Designing a nanobody against acylphosphatase

The target is acylphosphatase from Methanocorpusculaceae: MEKTMEILFSGKVQKVGFRAYVRNAASSLGLCGEVENLADGRVRAVVTGDEAVIEKFISLTYNCPRAVIRKISAEDYVFTEFSNFIVKRE

The starting nanobody, numbered sequentially rather than by an antibody scheme, is: QVQLVESGGGLVQAGGSLRLSCAASGYVSSILVRGWFRQAPGKEREGVAAMLLADGETLYADSVKGRFTISRDKGKNTVYLQMDSLKPEDTATYYCAALERIRKGIFEFQWGQGTQVTVSS

Backbone model:
């Protein structure tokens, strides 16, 4: 069953191409949602899909070449339908 | 938390080979990804190779495809980086890294201390 997760990435994750990498990784797995930079330096993604596919998505973010992730948190979020995966602008 | 220890670095001439090892111990839950980053003096750390442990999928930086191979020993907590056809631009400190699930919904990156690889012309 599909669910929506809010995922927060901490570390060197802004200004390193990470949001584009996240969109590409999510899209490659057929996941929909959105990703944005937060004012506190974290990156936030809201992702809808199968829980196992969302975990693989999290694993793929490891490989962003210029990012240095320290921590990832993933929490249940209110179910949200998305038509694609977008990068939100500030 | 997982503890990672690299070994196998050294000095090698261009065209040569080295194999790096990364032993893991002390982890509290599952590890999702094992892999390697590198950092040359004056440059930013960059990803080199990764293995997604659930299905064994491997990912490589374009600069090392065809020359480097990540692998693991079944039944052991050791991941390897075989580096062939080495070039002077591969000179860097190599770090193993892991994405560890600390608990449900919480994942942390863990890093080794690094091993030096120097490729002379």
């Amino acid at each position: 069953m599909e669910k929506t997760m809010e995922i927060l990435f901490s570390g060197k994750v802004q200004k390193v191409g990470f949001r584009a990498y996240v969109r590409n990784a999510a899209s490659s797995l057929g996941l929909c949602g959105e990703v944005e930079n937060l004012a506190d330096g974290r990156v936030r993604a809201v992702v809808t899909g199968d829980e196992a596919v969302i975990e693989k998505f999290i694993s793929l973010t490891y490989n962003c070449p210029r990012a240095v992730i320290r921590k990832i948190s993933a929490e249940d979020y209110v179910f949200t339908e998305f038509s694609n995966f977008i990068v939100k602008r500030e | 938390q997982v503890q990672l220890v690299e070994s196998g670095g050294g000095l090698v001439q261009a065209g040569g080979s080295l194999r790096l090892s990364c032993a893991a111990s002390g982890y509290v839950s599952s590890i999702l990804v094992r892999g390697w980053f590198r950092q040359a003096p004056g440059k930013e750390r960059e990803g080199v190779a990764a293995m997604l442990l659930a299905d064994g999928e491997t990912l490589y930086a374009d600069s090392v495809k065809g020359r480097f191979t990540i692998s693991r020993d079944k039944g052991k907590n050791t991941v390897y980086l075989q580096m062939d056809s080495l070039k002077p631009e591969d000179t860097a400190t190599y770090y193993c890294a892991a994405l560890e699930r600390i608990r449900k919904g919480i994942f942390e990156f863990q890093w080794g201390q690094g091993t030096q690889v120097t490729v002379s012309s």

All structures and outcomes here come from computation, and none from experiment.

1. The first design carries Leu52Phe in CDR2 and Phe107Tyr in CDR3. Predicted binding is essentially unchanged. Phe52 keeps leucine's contacts with target Ser59 and Leu60 but loses Lys56. Tyr107 still lies against target Ile58 and Ile72, and its hydroxyl adds a hydrogen bond to Glu55. Binder Leu99 and Glu108 also lose contacts, so gains and losses may cancel. The starting sequence remains the parent, the best design so far and the base for further mutations.

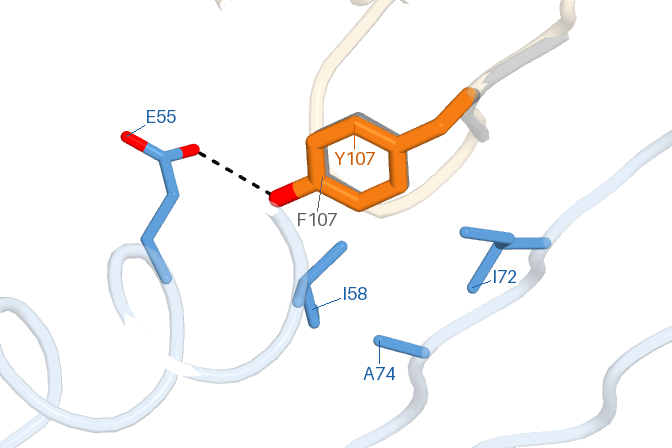
Phe107Tyr near target Glu55, Ile58, Ile72 and Ala74, with the old side chain gray, the new one orange and target residues blue. Throughout, dashed lines are the polar contacts of just the one model drawn; the text goes by what most predictions agree on, which may be fewer bonds.

2. Leu52Ile and Leu53Met, both in CDR2, improve predicted binding. Ile52 meets the same target helix residues as leucine did, Lys56, Ser59 and Leu60, while position 53 has no stable contact before or after. Isoleucine may fit the helix better, but the contacts do not explain the gain or separate the mutations. This design becomes the parent.

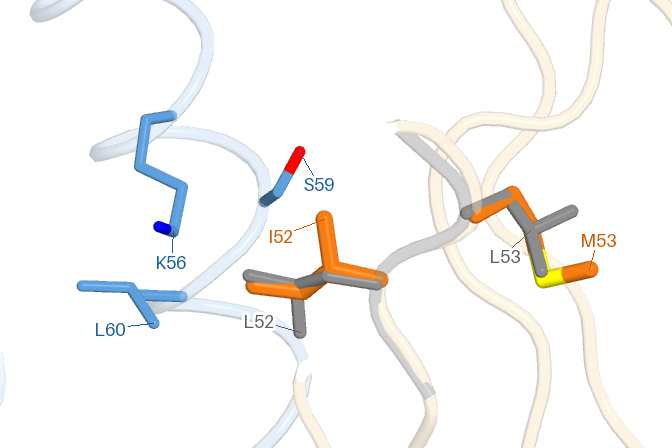
Leu52Ile and Leu53Met, with target Lys56, Ser59 and Leu60.

3. With Asp55Ile in CDR2 and Leu99Tyr in CDR3, predicted binding is greatly reduced. In the parent, binder Asp55 forms a salt bridge with target Lys56, and Leu99 rests against target Tyr62 and Ile72. The mutant cannot be placed reliably, so its contacts are unknown. Losing the charge or crowding a hydrophobic site could each be responsible. The parent is kept.

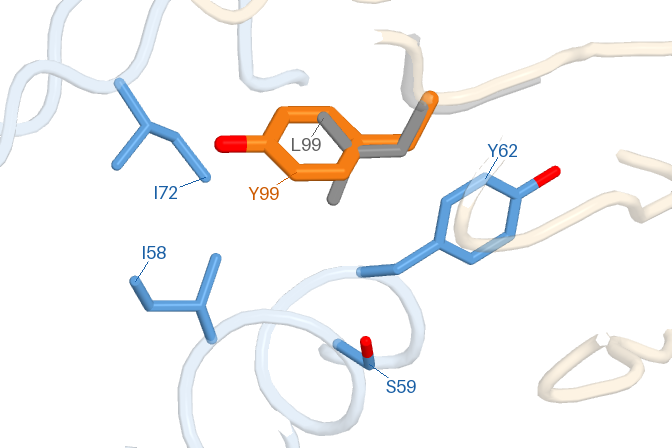
Leu99Tyr overlaid on the parent's pose, with target Ile58, Ser59, Tyr62 and Ile72.

4. Combining Leu32Tyr in CDR1 with Ala97Leu in CDR3 sharply reduces predicted binding. Tyr32 only grazes target Glu55, which leucine lay against. Leu97 touches target Tyr62 but lacks alanine's backbone hydrogen bond to it, and binder Gly35 and Phe37 lose their hold on that tyrosine too. The added bulk may displace Tyr62 from its niche. Neither mutation is retained.

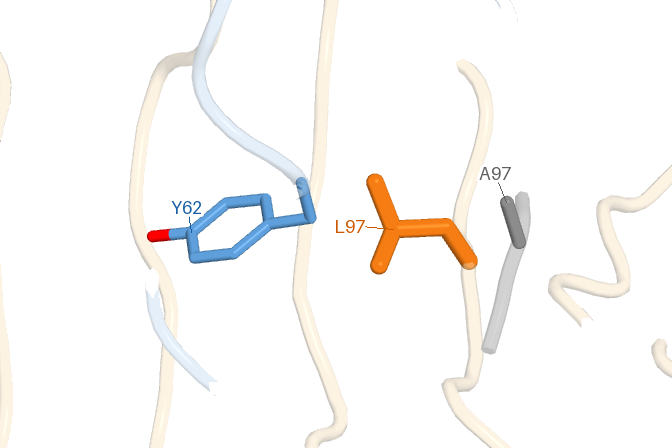
Ala97Leu beside target Tyr62.

5. Next come Leu59Phe in CDR2 and Gly105Leu in CDR3. Predicted binding is strongly reduced. Phe59 adds target Leu60 to the existing Asn63 contact, and Leu105 lies against target Met5 and Ala74 while keeping glycine's backbone hydrogen bond to Ala74. Neighboring binder Ile106, however, loses target Lys71 and Ser73, which may signal a shifted loop. New contacts need not make a better design, and the parent stands.

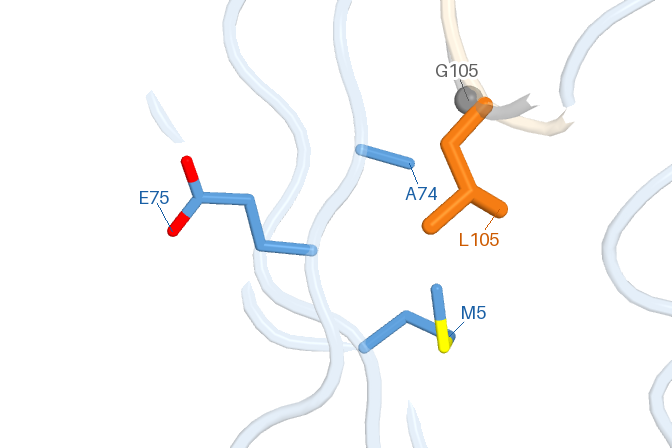
Gly105Leu with target Met5, Ala74 and Glu75.

6. For Glu57Gln in CDR2 together with Ile106Val in CDR3, predicted binding is improved. The salt bridge from position 57 to target Lys56 becomes a neutral hydrogen bond. Isoleucine lay against target Lys71 and Ser73, whereas the shorter valine only brushes Lys71 and Ile72, and binder Ala97 loses its packing with Tyr62. These lighter contacts offer no obvious reason for the gain. Both mutations pass into the new parent.

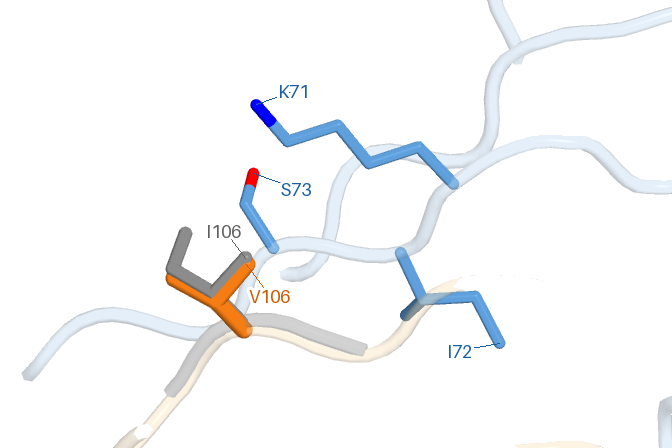
Ile106Val with target Lys71, Ile72 and Ser73.

7. The single CDR3 mutation Arg101Tyr greatly reduces predicted binding. Arginine forms a salt bridge with Glu55 on the target helix, while tyrosine finds no lasting partner. Since nothing else is mutated, this points to the charge pair as an important part of the interface. Arg101 stays.

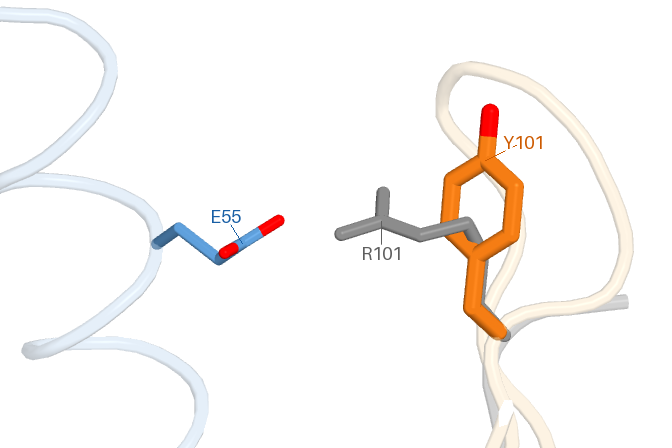
Arg101Tyr and target Glu55.

8. Val106Ile returns this CDR3 position to its starting residue and leaves predicted binding about unchanged. Isoleucine recovers its contacts with target Lys71 and Ser73, to no evident benefit. Either branched side chain seems to serve, which suggests that the gain in design 6 came mainly from Glu57Gln. The parent keeps valine.

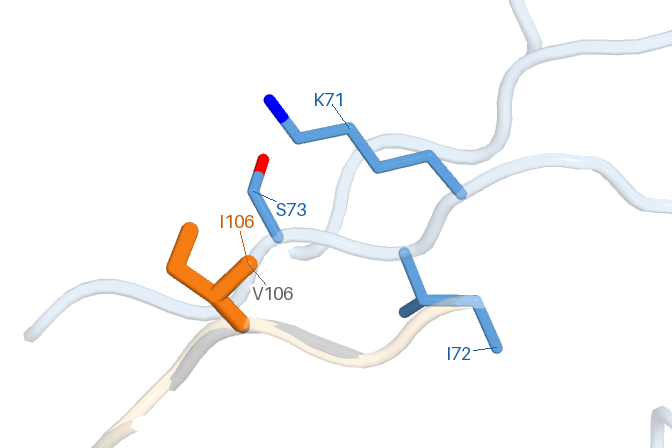
Val106Ile with target Lys71, Ile72 and Ser73.

9. When Leu32Phe in CDR1 is paired with Phe107Tyr in CDR3, predicted binding is much reduced. Phe32 keeps target Glu55 and adds Ser59. Tyr107 again preserves phenylalanine's contacts and hydrogen bonds to Glu55. Nothing in these contacts accounts for the drop. Because Tyr107 was tolerated in design 1, suspicion falls on the ring at 32, though the backgrounds differ. Both mutations are dropped.

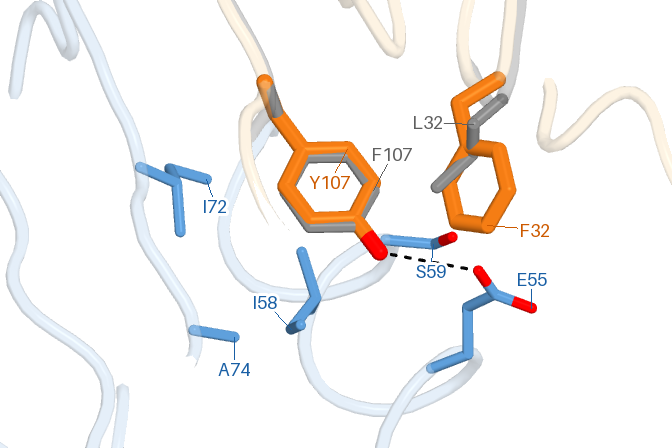
Phe107Tyr and Leu32Phe with target Glu55, Ile58, Ser59, Ile72 and Ala74.

10. Two adjacent CDR1 mutations, Leu32Gly and Val33Asn, reduce predicted binding severely. In the parent, Leu32 meets target Glu55, and Val33 meets target Ser59 and Tyr62. No dependable binding arrangement emerges for the mutant. Removing one side chain and making the other polar plausibly strips away the nonpolar surface that faces the helix. The parent is retained.

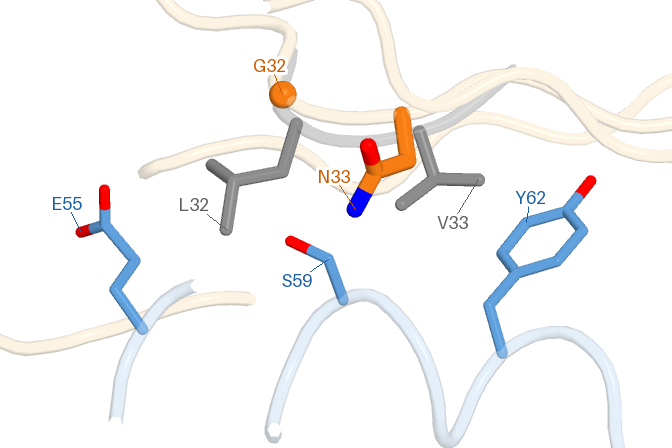
Val33Asn and Leu32Gly overlaid on the parent's pose, with target Glu55, Ser59 and Tyr62.

11. This design has Val33Ser in CDR1 and Leu99Pro in CDR3. Predicted binding is reduced by a wide margin. Both new residues still touch target Tyr62, but position 33 loses Ser59 and position 99 loses Ile72. Binder Gly35, Phe37 and Ala50 all lose contact with Tyr62. Smaller side chains, or proline's constraint on the backbone, may loosen the whole pocket around it. Neither mutation goes forward.

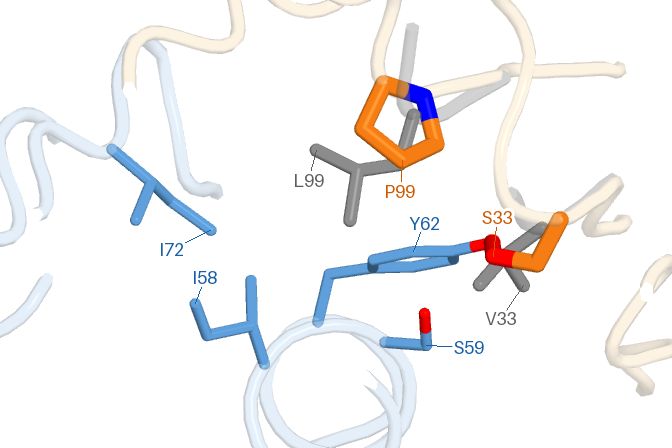
Leu99Pro and Val33Ser with target Ile58, Ser59, Tyr62 and Ile72.

12. Phe107Arg, alone in CDR3, leaves predicted binding greatly reduced. Arginine keeps the contacts with target Ile58 and Ile72 and the backbone hydrogen bond to Ile72, and it gains a salt bridge to Glu55. Yet binder Arg101 and Leu32 both lose Glu55, and binder Arg103 comes close to the similarly charged target Lys71. The new arginine appears to displace an existing partner while putting charge into a hydrophobic site. Phe107 stays.

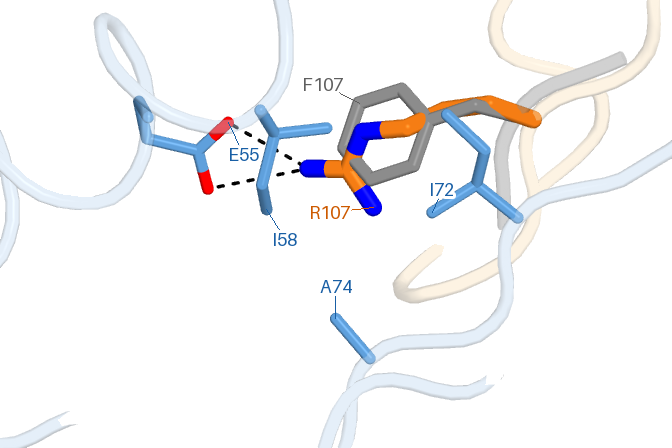
Phe107Arg with target Glu55, Ile58, Ile72 and Ala74.

13. With Phe109Met in CDR3, predicted binding is improved. Methionine keeps phenylalanine's contacts with target Tyr62 and Ile69 and its backbone hydrogen bond to Arg70, and it now also nestles against Arg70. A flexible nonpolar chain probably follows the surface between helix and strand better than a rigid ring. This design is the new parent.

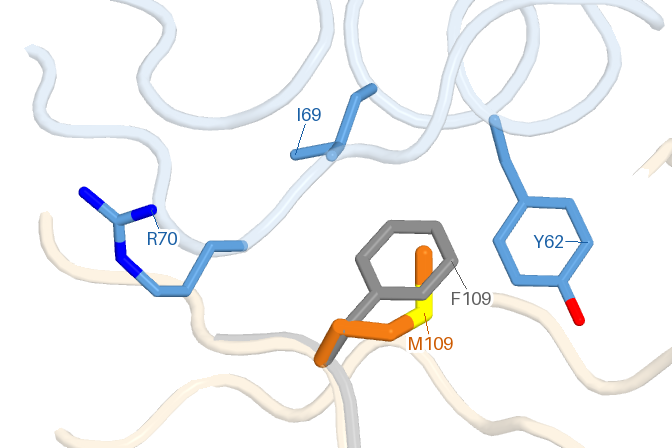
Phe109Met with target Tyr62, Ile69 and Arg70.

14. Predicted binding is practically unchanged by Glu108Gln in CDR3. Glutamate lies against target Lys71 without forming a salt bridge, and glutamine makes only glancing contact with Arg70 and Lys71. Despite these basic neighbors, the negative charge seems to contribute little. The parent keeps Glu108.

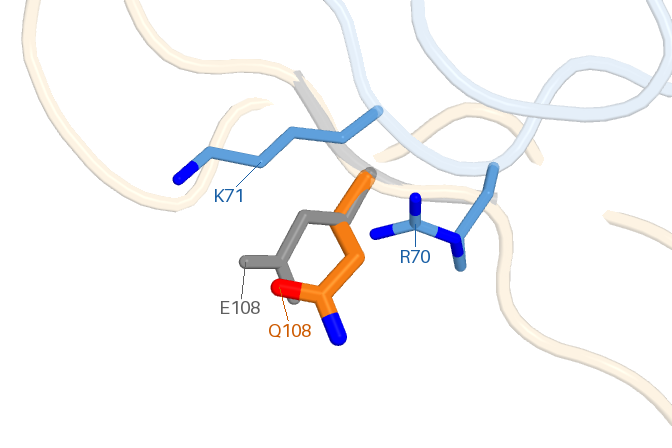
Glu108Gln with target Arg70 and Lys71.

15. Leu32Pro in CDR1 and Leu99Ile in CDR3 together reduce predicted binding heavily. Pro32 gives up target Glu55 and only skims Ser59. Ile99 keeps target Tyr62 but misses Ile72, and binder Gly35 loses its backbone hydrogen bond to Tyr62. Proline may distort CDR1, or isoleucine may lack leucine's reach; the pair cannot tell us which. Both leucines stay.

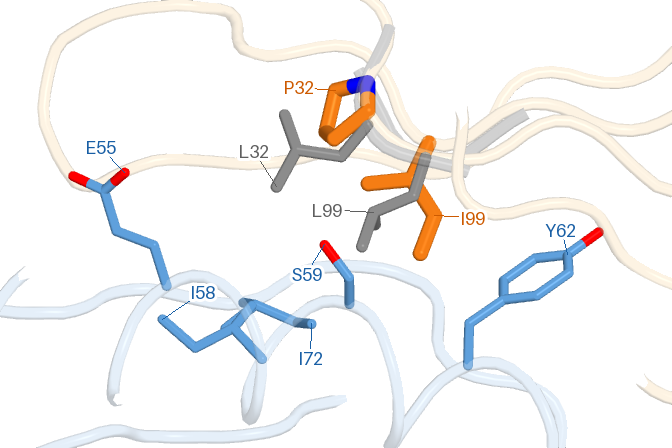
Leu99Ile and Leu32Pro with target Glu55, Ile58, Ser59, Tyr62 and Ile72.

16. Here Leu59Tyr in CDR2 accompanies Arg101Asp in CDR3, and predicted binding is reduced. Tyr59 keeps target Asn63 and adds Leu60. Asp101 replaces the salt bridge to target Glu55 with a negative charge next to another. Repulsion is a likely cause, consistent with design 7, although this loss is smaller and Tyr59's share is unknown. The parent stands.

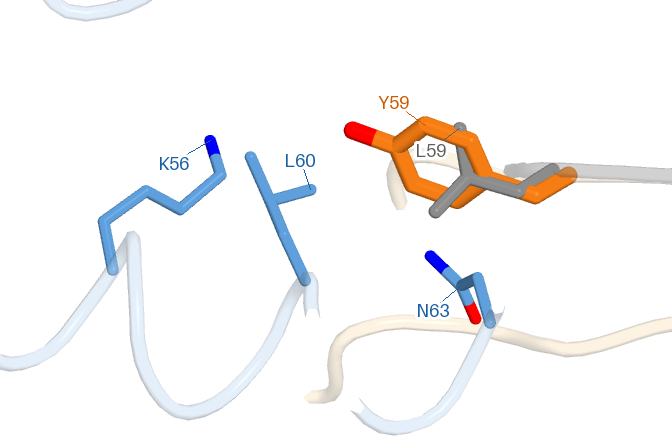
Leu59Tyr with target Lys56, Leu60 and Asn63.

17. Pairing Leu59Phe in CDR2 with Gly105Trp in CDR3 leaves predicted binding roughly unchanged. Phe59 again adds target Leu60. Trp105 keeps the backbone hydrogen bond to Ala74 and spreads over target Met5, Glu51, Ile54, Ile58 and Ala74, while binder Lys104 gains a salt bridge to Glu51. Bulk at 105 therefore cannot by itself explain design 5, though the parents differ. The broader contact may offset a cost of replacing glycine or of Phe59. Neither mutation is adopted.

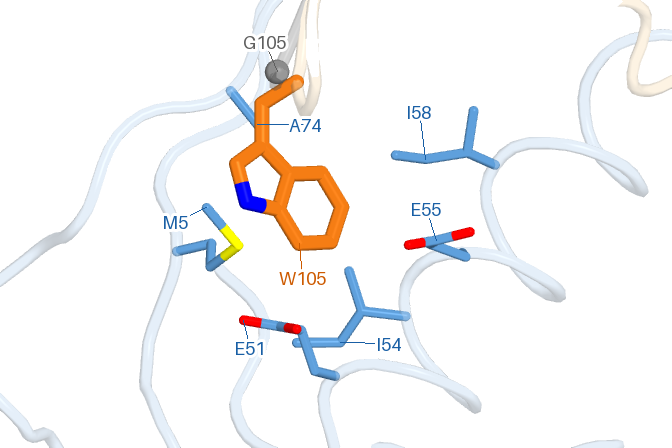
Gly105Trp with target Met5, Glu51, Ile54, Glu55, Ile58 and Ala74.

The best design overall is design 13, which carries Leu52Ile, Leu53Met, Glu57Gln, Ile106Val and Phe109Met. Its predicted binding is greatly improved over the start, and its interface is modelled with confidence.

Its sequence is: QVQLVESGGGLVQAGGSLRLSCAASGYVSSILVRGWFRQAPGKEREGVAAMIMADGQTLYADSVKGRFTISRDKGKNTVYLQMDSLKPEDTATYYCAALERIRKGVFEMQWGQGTQVTVSS

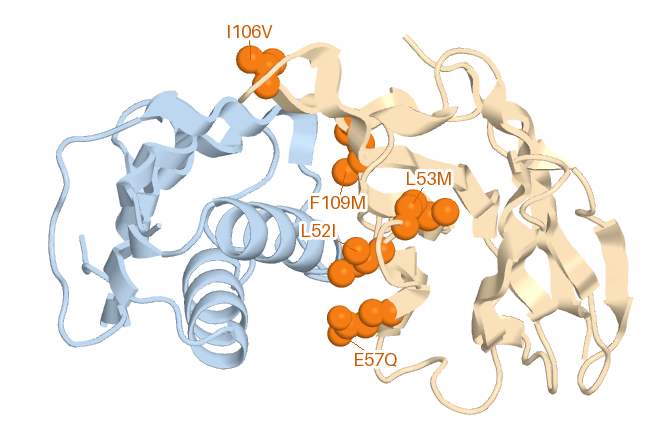
The final complex, with the target pale blue, the binder pale orange and side chains that differ from the start as orange spheres.

The predictions favor a binder that encloses target Tyr62 and pairs with the neighboring strand. Binder Val33, Phe37, Ala50, Leu99 and Met109 surround the tyrosine, while the backbones of Gly35 and Ala97 hydrogen bond to it. Binder positions 105, 107 and 109 make backbone hydrogen bonds to target Ala74, Ile72 and Arg70. The preferred side chains are an uncharged aromatic at 107, against target Ile58 and Ile72, and a flexible methionine at 109. Framework Glu44, Gly47 and Trp111 add contacts with the target's loops.

Along the target helix, the predictions favor arginine at binder position 101 to pair with Glu55, and aliphatic residues at 32 and 52. Target Lys56 is met by binder Asp55 and a neutral Gln57. Positions 106 and 108 tolerate the conservative swaps tried.

The changes to avoid are removing the positive charge at 101 and introducing one at 107. Every design that alters Leu32, Val33, Ala97 or Leu99 also has much lower predicted binding, although each carries a second mutation. Larger residues at 59 and 105 add contacts without a net gain, so the predictions favor a close fit over simply covering more of the target.